Designing a nanobody against a Haliscomenobacter HTH domain-containing protein

The site on this Haliscomenobacter HTH domain-containing protein is a largely helical surface where leucines and aromatic rings lie among acids, amides and hydroxyl groups. A binder has to cover the greasy parts while giving the polar groups partners to replace the water they lose.

Target sequence: MKYQETLYRLNTLLDCLQQHKEVCIDELLASLQVPRTTLTRDIERLQSLGHEIEFCRKRRAYILIE

Starting nanobody sequence: EVQLVESGGGLVQPGGSLRLSCTASGMTSDRNNMGWYRQAPGNQRELAATIASSGRLFYADSVKGRFTISRDKNTVYLQMNSLKPEDTAVYYCHLFVIPSGGGAPAYWGQGTQVTVSS

Computed backbone of the complex, before any changes:
Amino acid sequence: MKYQETLYRLNTLLDCLQQHKEVCIDELLASLQVPRTTLTRDIERLQSLGHEIEFCRKRRAYILIE
Amino acid sequence: EVQLVESGGGLVQPGGSLRLSCTASGMTSDRNNMGWYRQAPGNQRELAATIASSGRLFYADSVKGRFTISRDKNTVYLQMNSLKPEDTAVYYCHLFVIPSGGGAPAYWGQGTQVTVSS
Repeated sequence: MKYQETLYRLNTLLDCLQQHKEVCIDELLASLQVPRTTLTRDIERLQSLGHEIEFCRKRRAYILIE
Repeated sequence: EVQLVESGGGLVQPGGSLRLSCTASGMTSDRNNMGWYRQAPGNQRELAATIASSGRLFYADSVKGRFTISRDKNTVYLQMNSLKPEDTAVYYCHLFVIPSGGGAPAYWGQGTQVTVSS
């Protein structure tokens, strides 16, 4: 079920960011085993749902701003 | 080495209940999701339920309201109520480490058969 898998991935990504506040993109790609384009799309979906997530180029990490 | 030990499968009548358990050992990270996927004959393996070390839950729509997942450290339990023939599958314990910290992100158990039949 591709829709359920996407929802699960989004749920998991959000949980990871909520627990750690900042996670390196390389760690997320390695853990989720998805292309970077998929991760970018997932982050955009979470942002559209109201989550304040920023990317820090210097640290190469996504940061959740509460 | 990470090991997942599953138990609790079996044969039950429609409307019955089963309780699965899974214990993970050999882990180097306390940041993970544990739960079950299931695979019926002729189908692809699909997510059933997971619980993160944070307590965050996820249920597939097909099992919501009937299955309850819970967790005590590295042991996860799946209470399956109101079982239907459609729940017949091999249930695989799944450990997902995020962030993986340089190790493998996912591990699978050997599977336990659940059969719901008159």

All structures and binding effects here are model predictions, and none is an experimental finding. Residues are numbered sequentially along each chain, without an antibody numbering scheme. Each round makes one or more swaps in the template, the best binder so far, and is judged against it.

At the start, the binder's CDR2 lies along the target helix carrying Tyr8, Asn11 and Asp15, while CDR3 reaches across to target Glu27 and Ser31. CDR1 and the framework also touch the site.

In round 1, predicted affinity after Gly101His is sharply reduced. In the template, the backbone of this CDR3 glycine hydrogen-bonds to target Glu27. With histidine there, the complex cannot be modelled reliably, so its new contacts are unknown. The loop may need glycine's small size or backbone freedom to approach the acid.

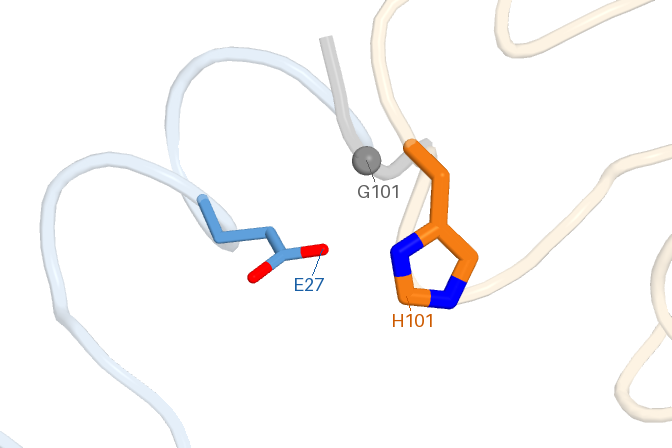
Gly101His is shown near target Glu27, with the old side chain in gray, the new one in orange and target residues in blue. These views use one predicted model apiece and draw its polar contacts as dashes; the text follows the consensus of the predictions, so the two can differ.

In round 2, if Phe58Trp + Gly101Arg is introduced, binding is expected to weaken greatly. The CDR2 phenylalanine rests against target Leu7, Tyr8 and Asn11, and the variant yields no trustworthy arrangement. Arginine might seem a natural partner for target Glu27, but it could meet the same lack of room as histidine. Since changing Gly101 alone is already costly, this says little about tryptophan.

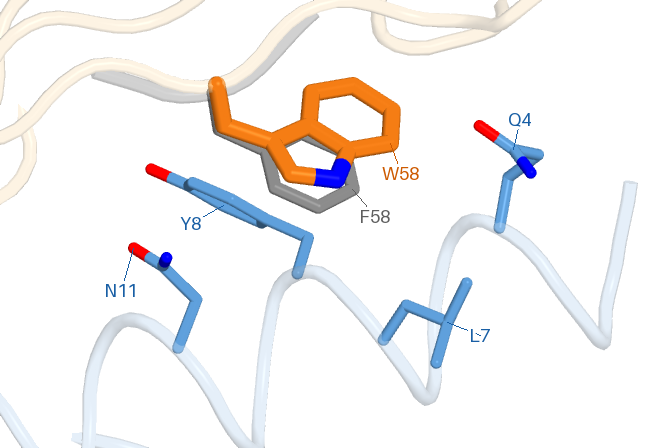
Phe58Trp is shown near target Gln4, Leu7, Tyr8 and Asn11, with the variant laid onto the earlier design's pose.

In round 3, Ile98Phe renders the binder far less sticky in the model. This CDR3 isoleucine nestles among target Thr12, Cys16, Ser31 and Leu32, whereas the phenylalanine variant has no dependable placement. A largely nonpolar patch invites a hydrophobic side chain, but a broad, rigid ring probably does not fit this one.

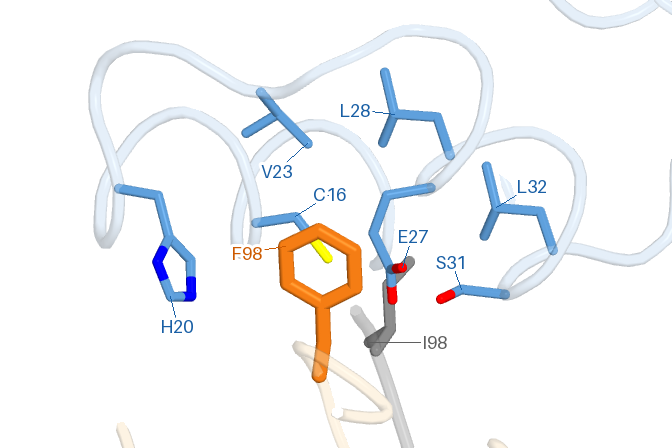
Ile98Phe is shown among target Cys16, His20, Glu27, Leu28, Ser31 and Leu32.

In round 4, under Ala52Leu, the interface is predicted to become stronger. The CDR2 alanine only grazes target Asp15, while leucine reaches far enough to lie against both Asn11 and Asp15. Binder Arg56 gives up its packing on those residues, but the backbones of binder Ser53 and Ser54 gain hydrogen bonds to Asp15, and Ser53 also bonds to target Gln19. Leucine seems to fill a gap and seat the loop against the helix. It joins the template.

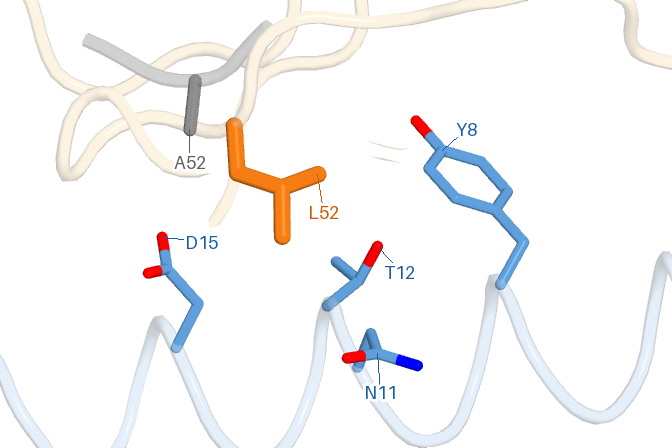
Ala52Leu is shown beside target Tyr8, Asn11, Thr12 and Asp15.

In round 5, the computed effect of Tyr59Leu + Pro105His on binding is positive. Position 59 in CDR2 hardly meets target Gln4 with either side chain. In CDR3, Pro105 leans on target Ser31 and Gln33, while histidine only brushes Glu27 and Ser31.

The binder also shifts on the target. Its CDR1 residue Arg31 leaves target His20 for a salt bridge with Asp15 and a hydrogen bond to Gln19. Binder Asn33 loses its bond to target Tyr8, and binder Leu52 moves off target Asn11. The gain may come from this repositioning, and neither swap can be credited alone. Both are carried forward.

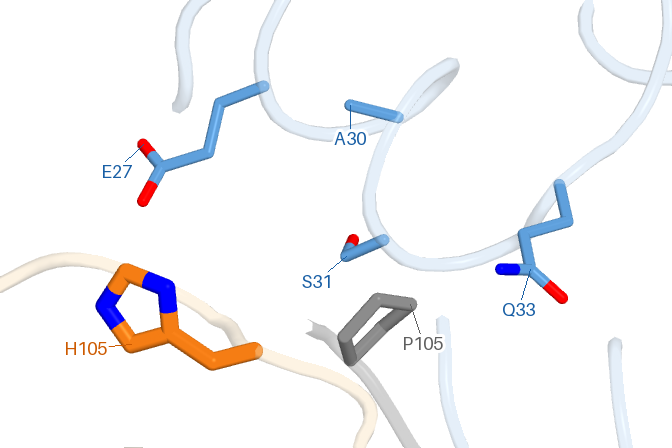
Pro105His is shown near target Glu27, Ala30, Ser31 and Gln33.

In round 6, binding is examined for Arg31Tyr + Ile98Leu, and the predicted result is a large loss relative to the template. Tyrosine stays against target Gln19 but loses arginine's hydrogen bond to it and the salt bridge to Asp15. Ile98, which in the shifted pose touches target Asp15, Cys16, Gln19 and His20, becomes a leucine that holds only Asp15. The backbones of binder Gly103 and Ala104 also release target Glu27. Lost charge, altered branching or both could be responsible.

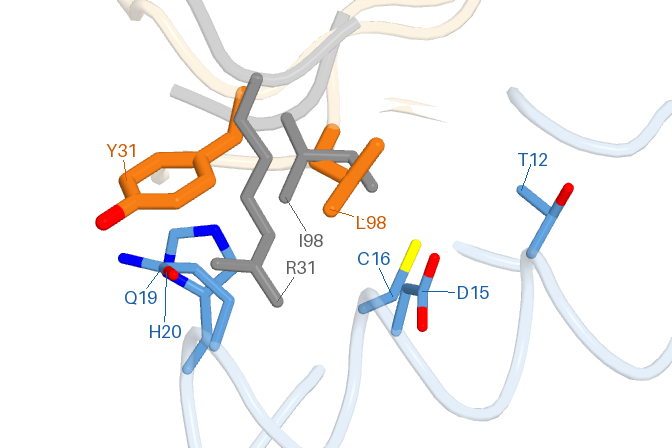
Arg31Tyr + Ile98Leu is shown with target Thr12, Asp15, Cys16, Gln19 and His20.

In round 7, modelled affinity after Leu52Phe + Leu59Met is greatly reduced. In the template, Leu52 now sits against target Tyr8, and Leu59 is at the fringe near target Gln4. The variant cannot be placed with any certainty. Phenylalanine may overfill a space that suits leucine, although methionine's share is unknown.

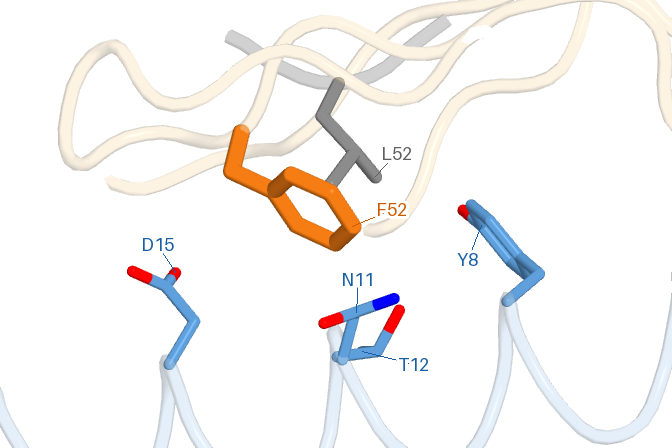
Leu52Phe is shown near target Tyr8, Asn11, Thr12 and Asp15.

In round 8, if Ala104Asp is introduced, binding is predicted to weaken markedly. The alanine's backbone hydrogen-bonds to target Glu27, while aspartate makes no lasting contact with the target. A backbone bond from framework Leu47 to target Glu5 also disappears. Repulsion between the new carboxylate and target Glu27 is a plausible cause.

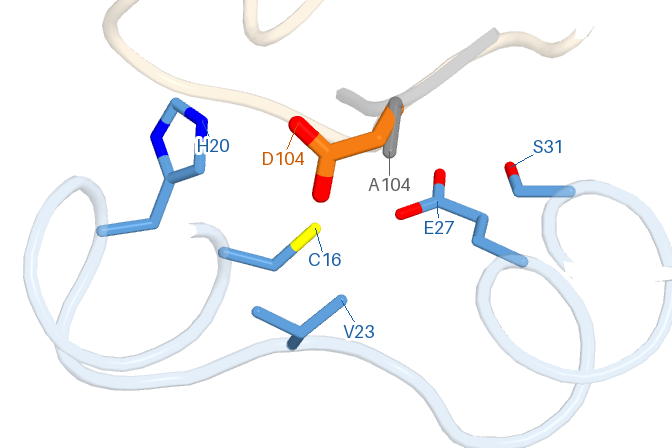
Ala104Asp is shown near target Cys16, His20, Val23, Glu27 and Ser31.

In round 9, Ala106Tyr is expected to make the binder much less sticky. This CDR3 alanine skims target Ser31, and tyrosine extends to lie against Gln33. Meanwhile, binder Trp108 loses its hydrogen bond to target Gln33, and binder Gly103 and Ala104 lose theirs to target Glu27. The ring appears to gain its contact by displacing the surrounding loop.

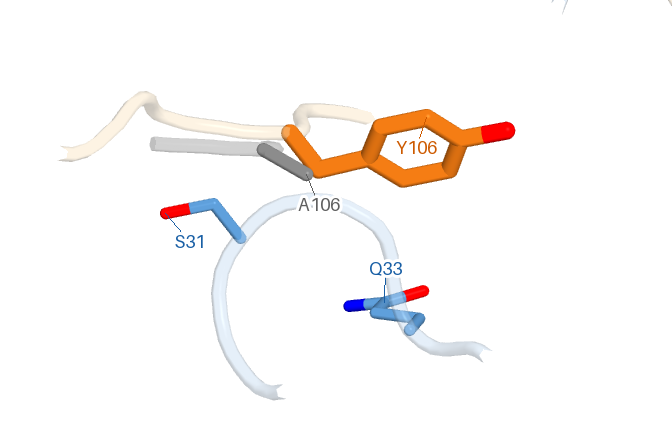
Ala106Tyr is shown beside target Ser31 and Gln33.

In round 10, under Gly102Leu, the modelled interface becomes much weaker. The CDR3 glycine is only just in reach of target His20, and leucine makes an equally faint contact with Glu27. Elsewhere, the salt bridge from binder Arg31 to target Asp15 is lost, as are the backbone bonds from binder Leu47 to target Glu5 and binder Ala104 to target Glu27. Such scattered losses suggest that this glycine helps set the loop's shape.

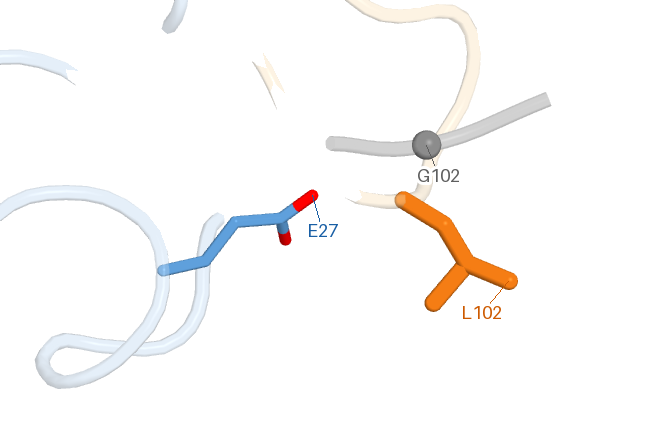
Gly102Leu is shown near target Glu27, with the old binder laid onto the new pose.

In round 11, the predicted effect of Leu59Tyr, which restores the starting residue, is negative. Both side chains stay at the margin near target Gln4. Binder Asn33 regains its bond to target Tyr8 and binder Ala106 settles on target Ser31, but binder Gly103 lets go of target Glu27. This isolates a preference for leucine when the binder carries His105, though the contacts at position 59 do not explain it.

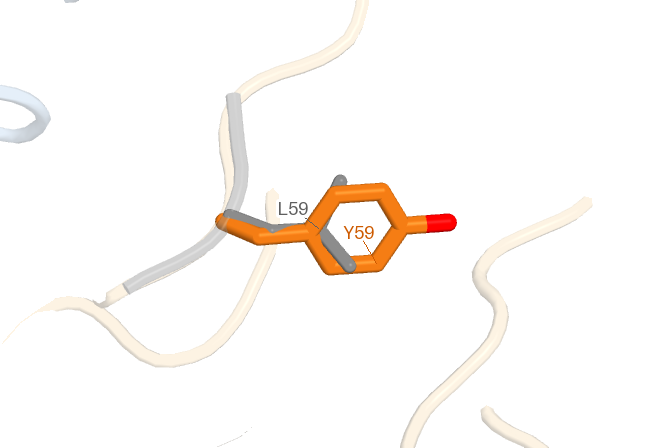
Leu59Tyr is shown with no target residue close enough to be drawn.

In round 12, binding is examined for Ile98His, and the computed result is a large loss against the template. Histidine keeps isoleucine's contacts with target Asp15, Cys16 and His20 and trades packing on Gln19 for a hydrogen bond. However, binder Arg31 loses its bond to that glutamine and its salt bridge to target Asp15, and gains elsewhere evidently do not compensate. Together with the phenylalanine and leucine variants, this suggests that isoleucine's compact, branched shape matters.

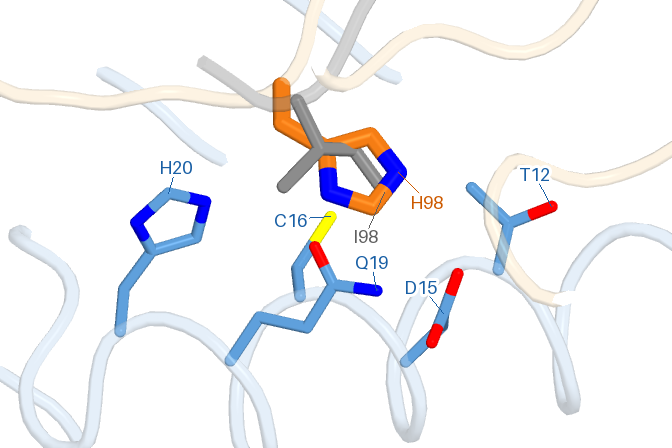
Ile98His is shown among target Thr12, Asp15, Cys16, Gln19 and His20.

In round 13, predicted affinity after Gly103Phe is reduced. The glycine's backbone hydrogen-bonds to target His20 and Glu27, while phenylalanine merely rests against Glu27. Framework Glu46 gains a salt bridge to target Lys2, but binder Asn33 loses its bond to target Thr12 and binder Ile98 leaves target Cys16. A nonpolar ring is probably a poor substitute for hydrogen bonds beside a carboxylate.

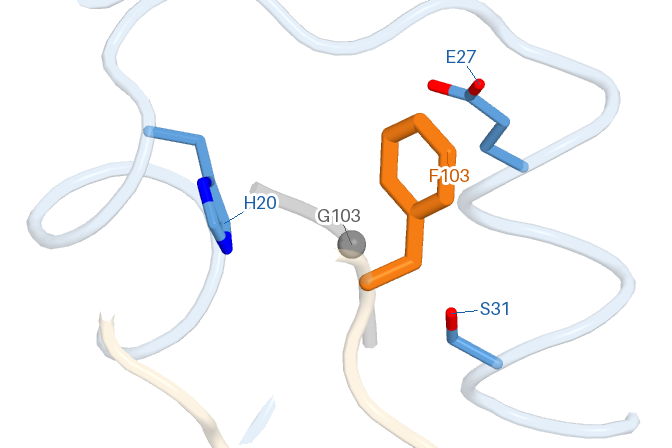
Gly103Phe is shown near target His20, Glu27 and Ser31.

In round 14, if Phe96His is introduced, binding is expected to improve. This CDR3 phenylalanine makes packing contacts with target Thr12, Cys16, Ser31 and Leu32. Histidine instead lies against target Tyr8 and hydrogen-bonds both to it and to the backbone of target Ser31. A smaller, polar ring seems suited to bridging these groups.

The binder shifts again. Its Arg31 leaves target Asp15 and Gln19 and returns to His20, so that salt bridge is apparently dispensable in this arrangement. Binder Asn33 recovers target Tyr8, and binder Leu52 recovers target Asn11. His96 enters the template.

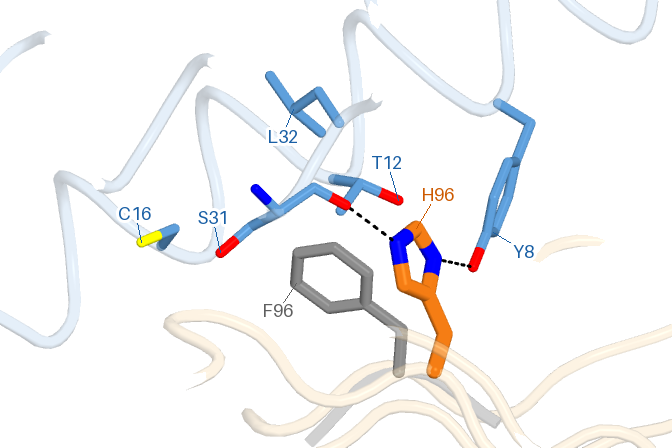
Phe96His is shown among target Tyr8, Thr12, Cys16, Ser31 and Leu32.

In round 15, Arg31Tyr + His96Gln leaves the binder about as sticky as before in the model. Tyrosine rests on target His20 just as arginine does. Glutamine keeps the hydrogen bond to target Tyr8 but loses the ring packing and the bond to the Ser31 backbone. This hints that the Tyr8 bond is the useful feature at position 96, and that Arg31 is more replaceable once it has no salt bridge. The swaps could also offset each other, and neither is kept.

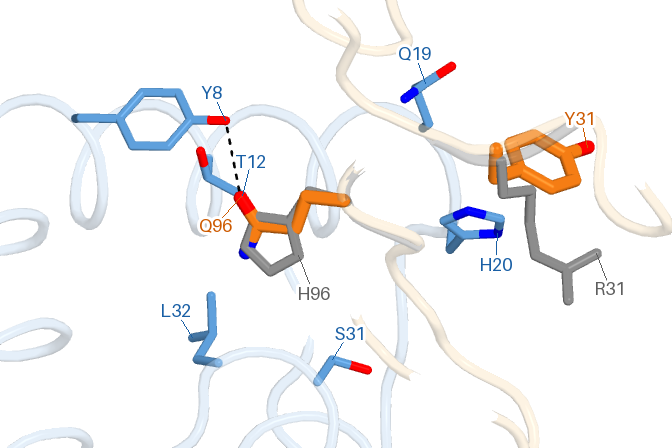
Arg31Tyr + His96Gln is shown with target Tyr8, Thr12, Gln19, His20, Ser31 and Leu32.

In round 16, under Arg56Pro, the interface is predicted to become far weaker. This CDR2 arginine forms a salt bridge with target Asp15, and the proline variant gives no credible complex. Proline removes the charge and also restricts the backbone, and either could unseat the loop.

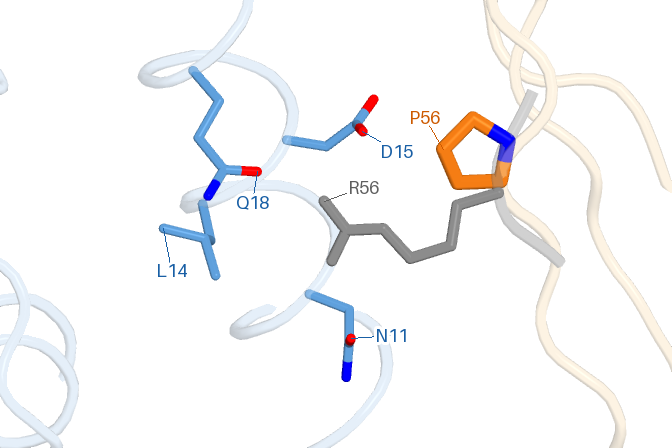
Arg56Pro is shown near target Asn11, Leu14, Asp15 and Gln18, with the variant laid onto the earlier design's pose.

The best design overall is the template from round 14, carrying Ala52Leu + Tyr59Leu + Phe96His + Pro105His. It is predicted to bind far better than the starting nanobody, and its interface is modelled with confidence.

Final nanobody sequence: EVQLVESGGGLVQPGGSLRLSCTASGMTSDRNNMGWYRQAPGNQRELAATILSSGRLFLADSVKGRFTISRDKNTVYLQMNSLKPEDTAVYYCHLHVIPSGGGAHAYWGQGTQVTVSS

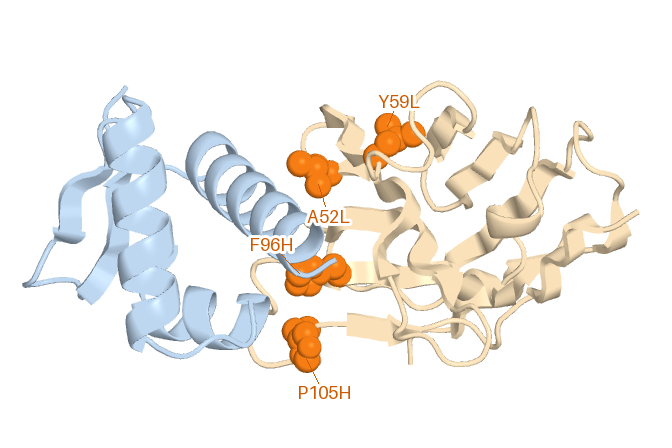
The whole final complex is shown with the target in pale blue, the binder in pale orange and the side chains that differ from the start as orange spheres.

For this target, the predictions favor a binder that surrounds Tyr8 and Asp15 with complementary groups. Target Tyr8 takes packing from binder Leu47, Thr50 and Phe58, and hydrogen bonds from binder Asn33 and a polar residue at 96, preferably histidine or possibly glutamine. Target Asp15 takes a positive charge from binder Arg56, hydrogen bonds from binder Ser53 and Ser54, and cover from a medium-sized aliphatic residue at 52. Isoleucine is favored at binder position 98, against target Thr12, Cys16 and Ser31, and leucine at 59 alongside His105.

Near target Glu27, the predictions favor small CDR3 residues that let the backbone make the hydrogen bonds. They argue against bulk at binder positions 101 to 103 and 106, an acid at 104, rings at 98, proline at 56 and, less certainly, phenylalanine at 52.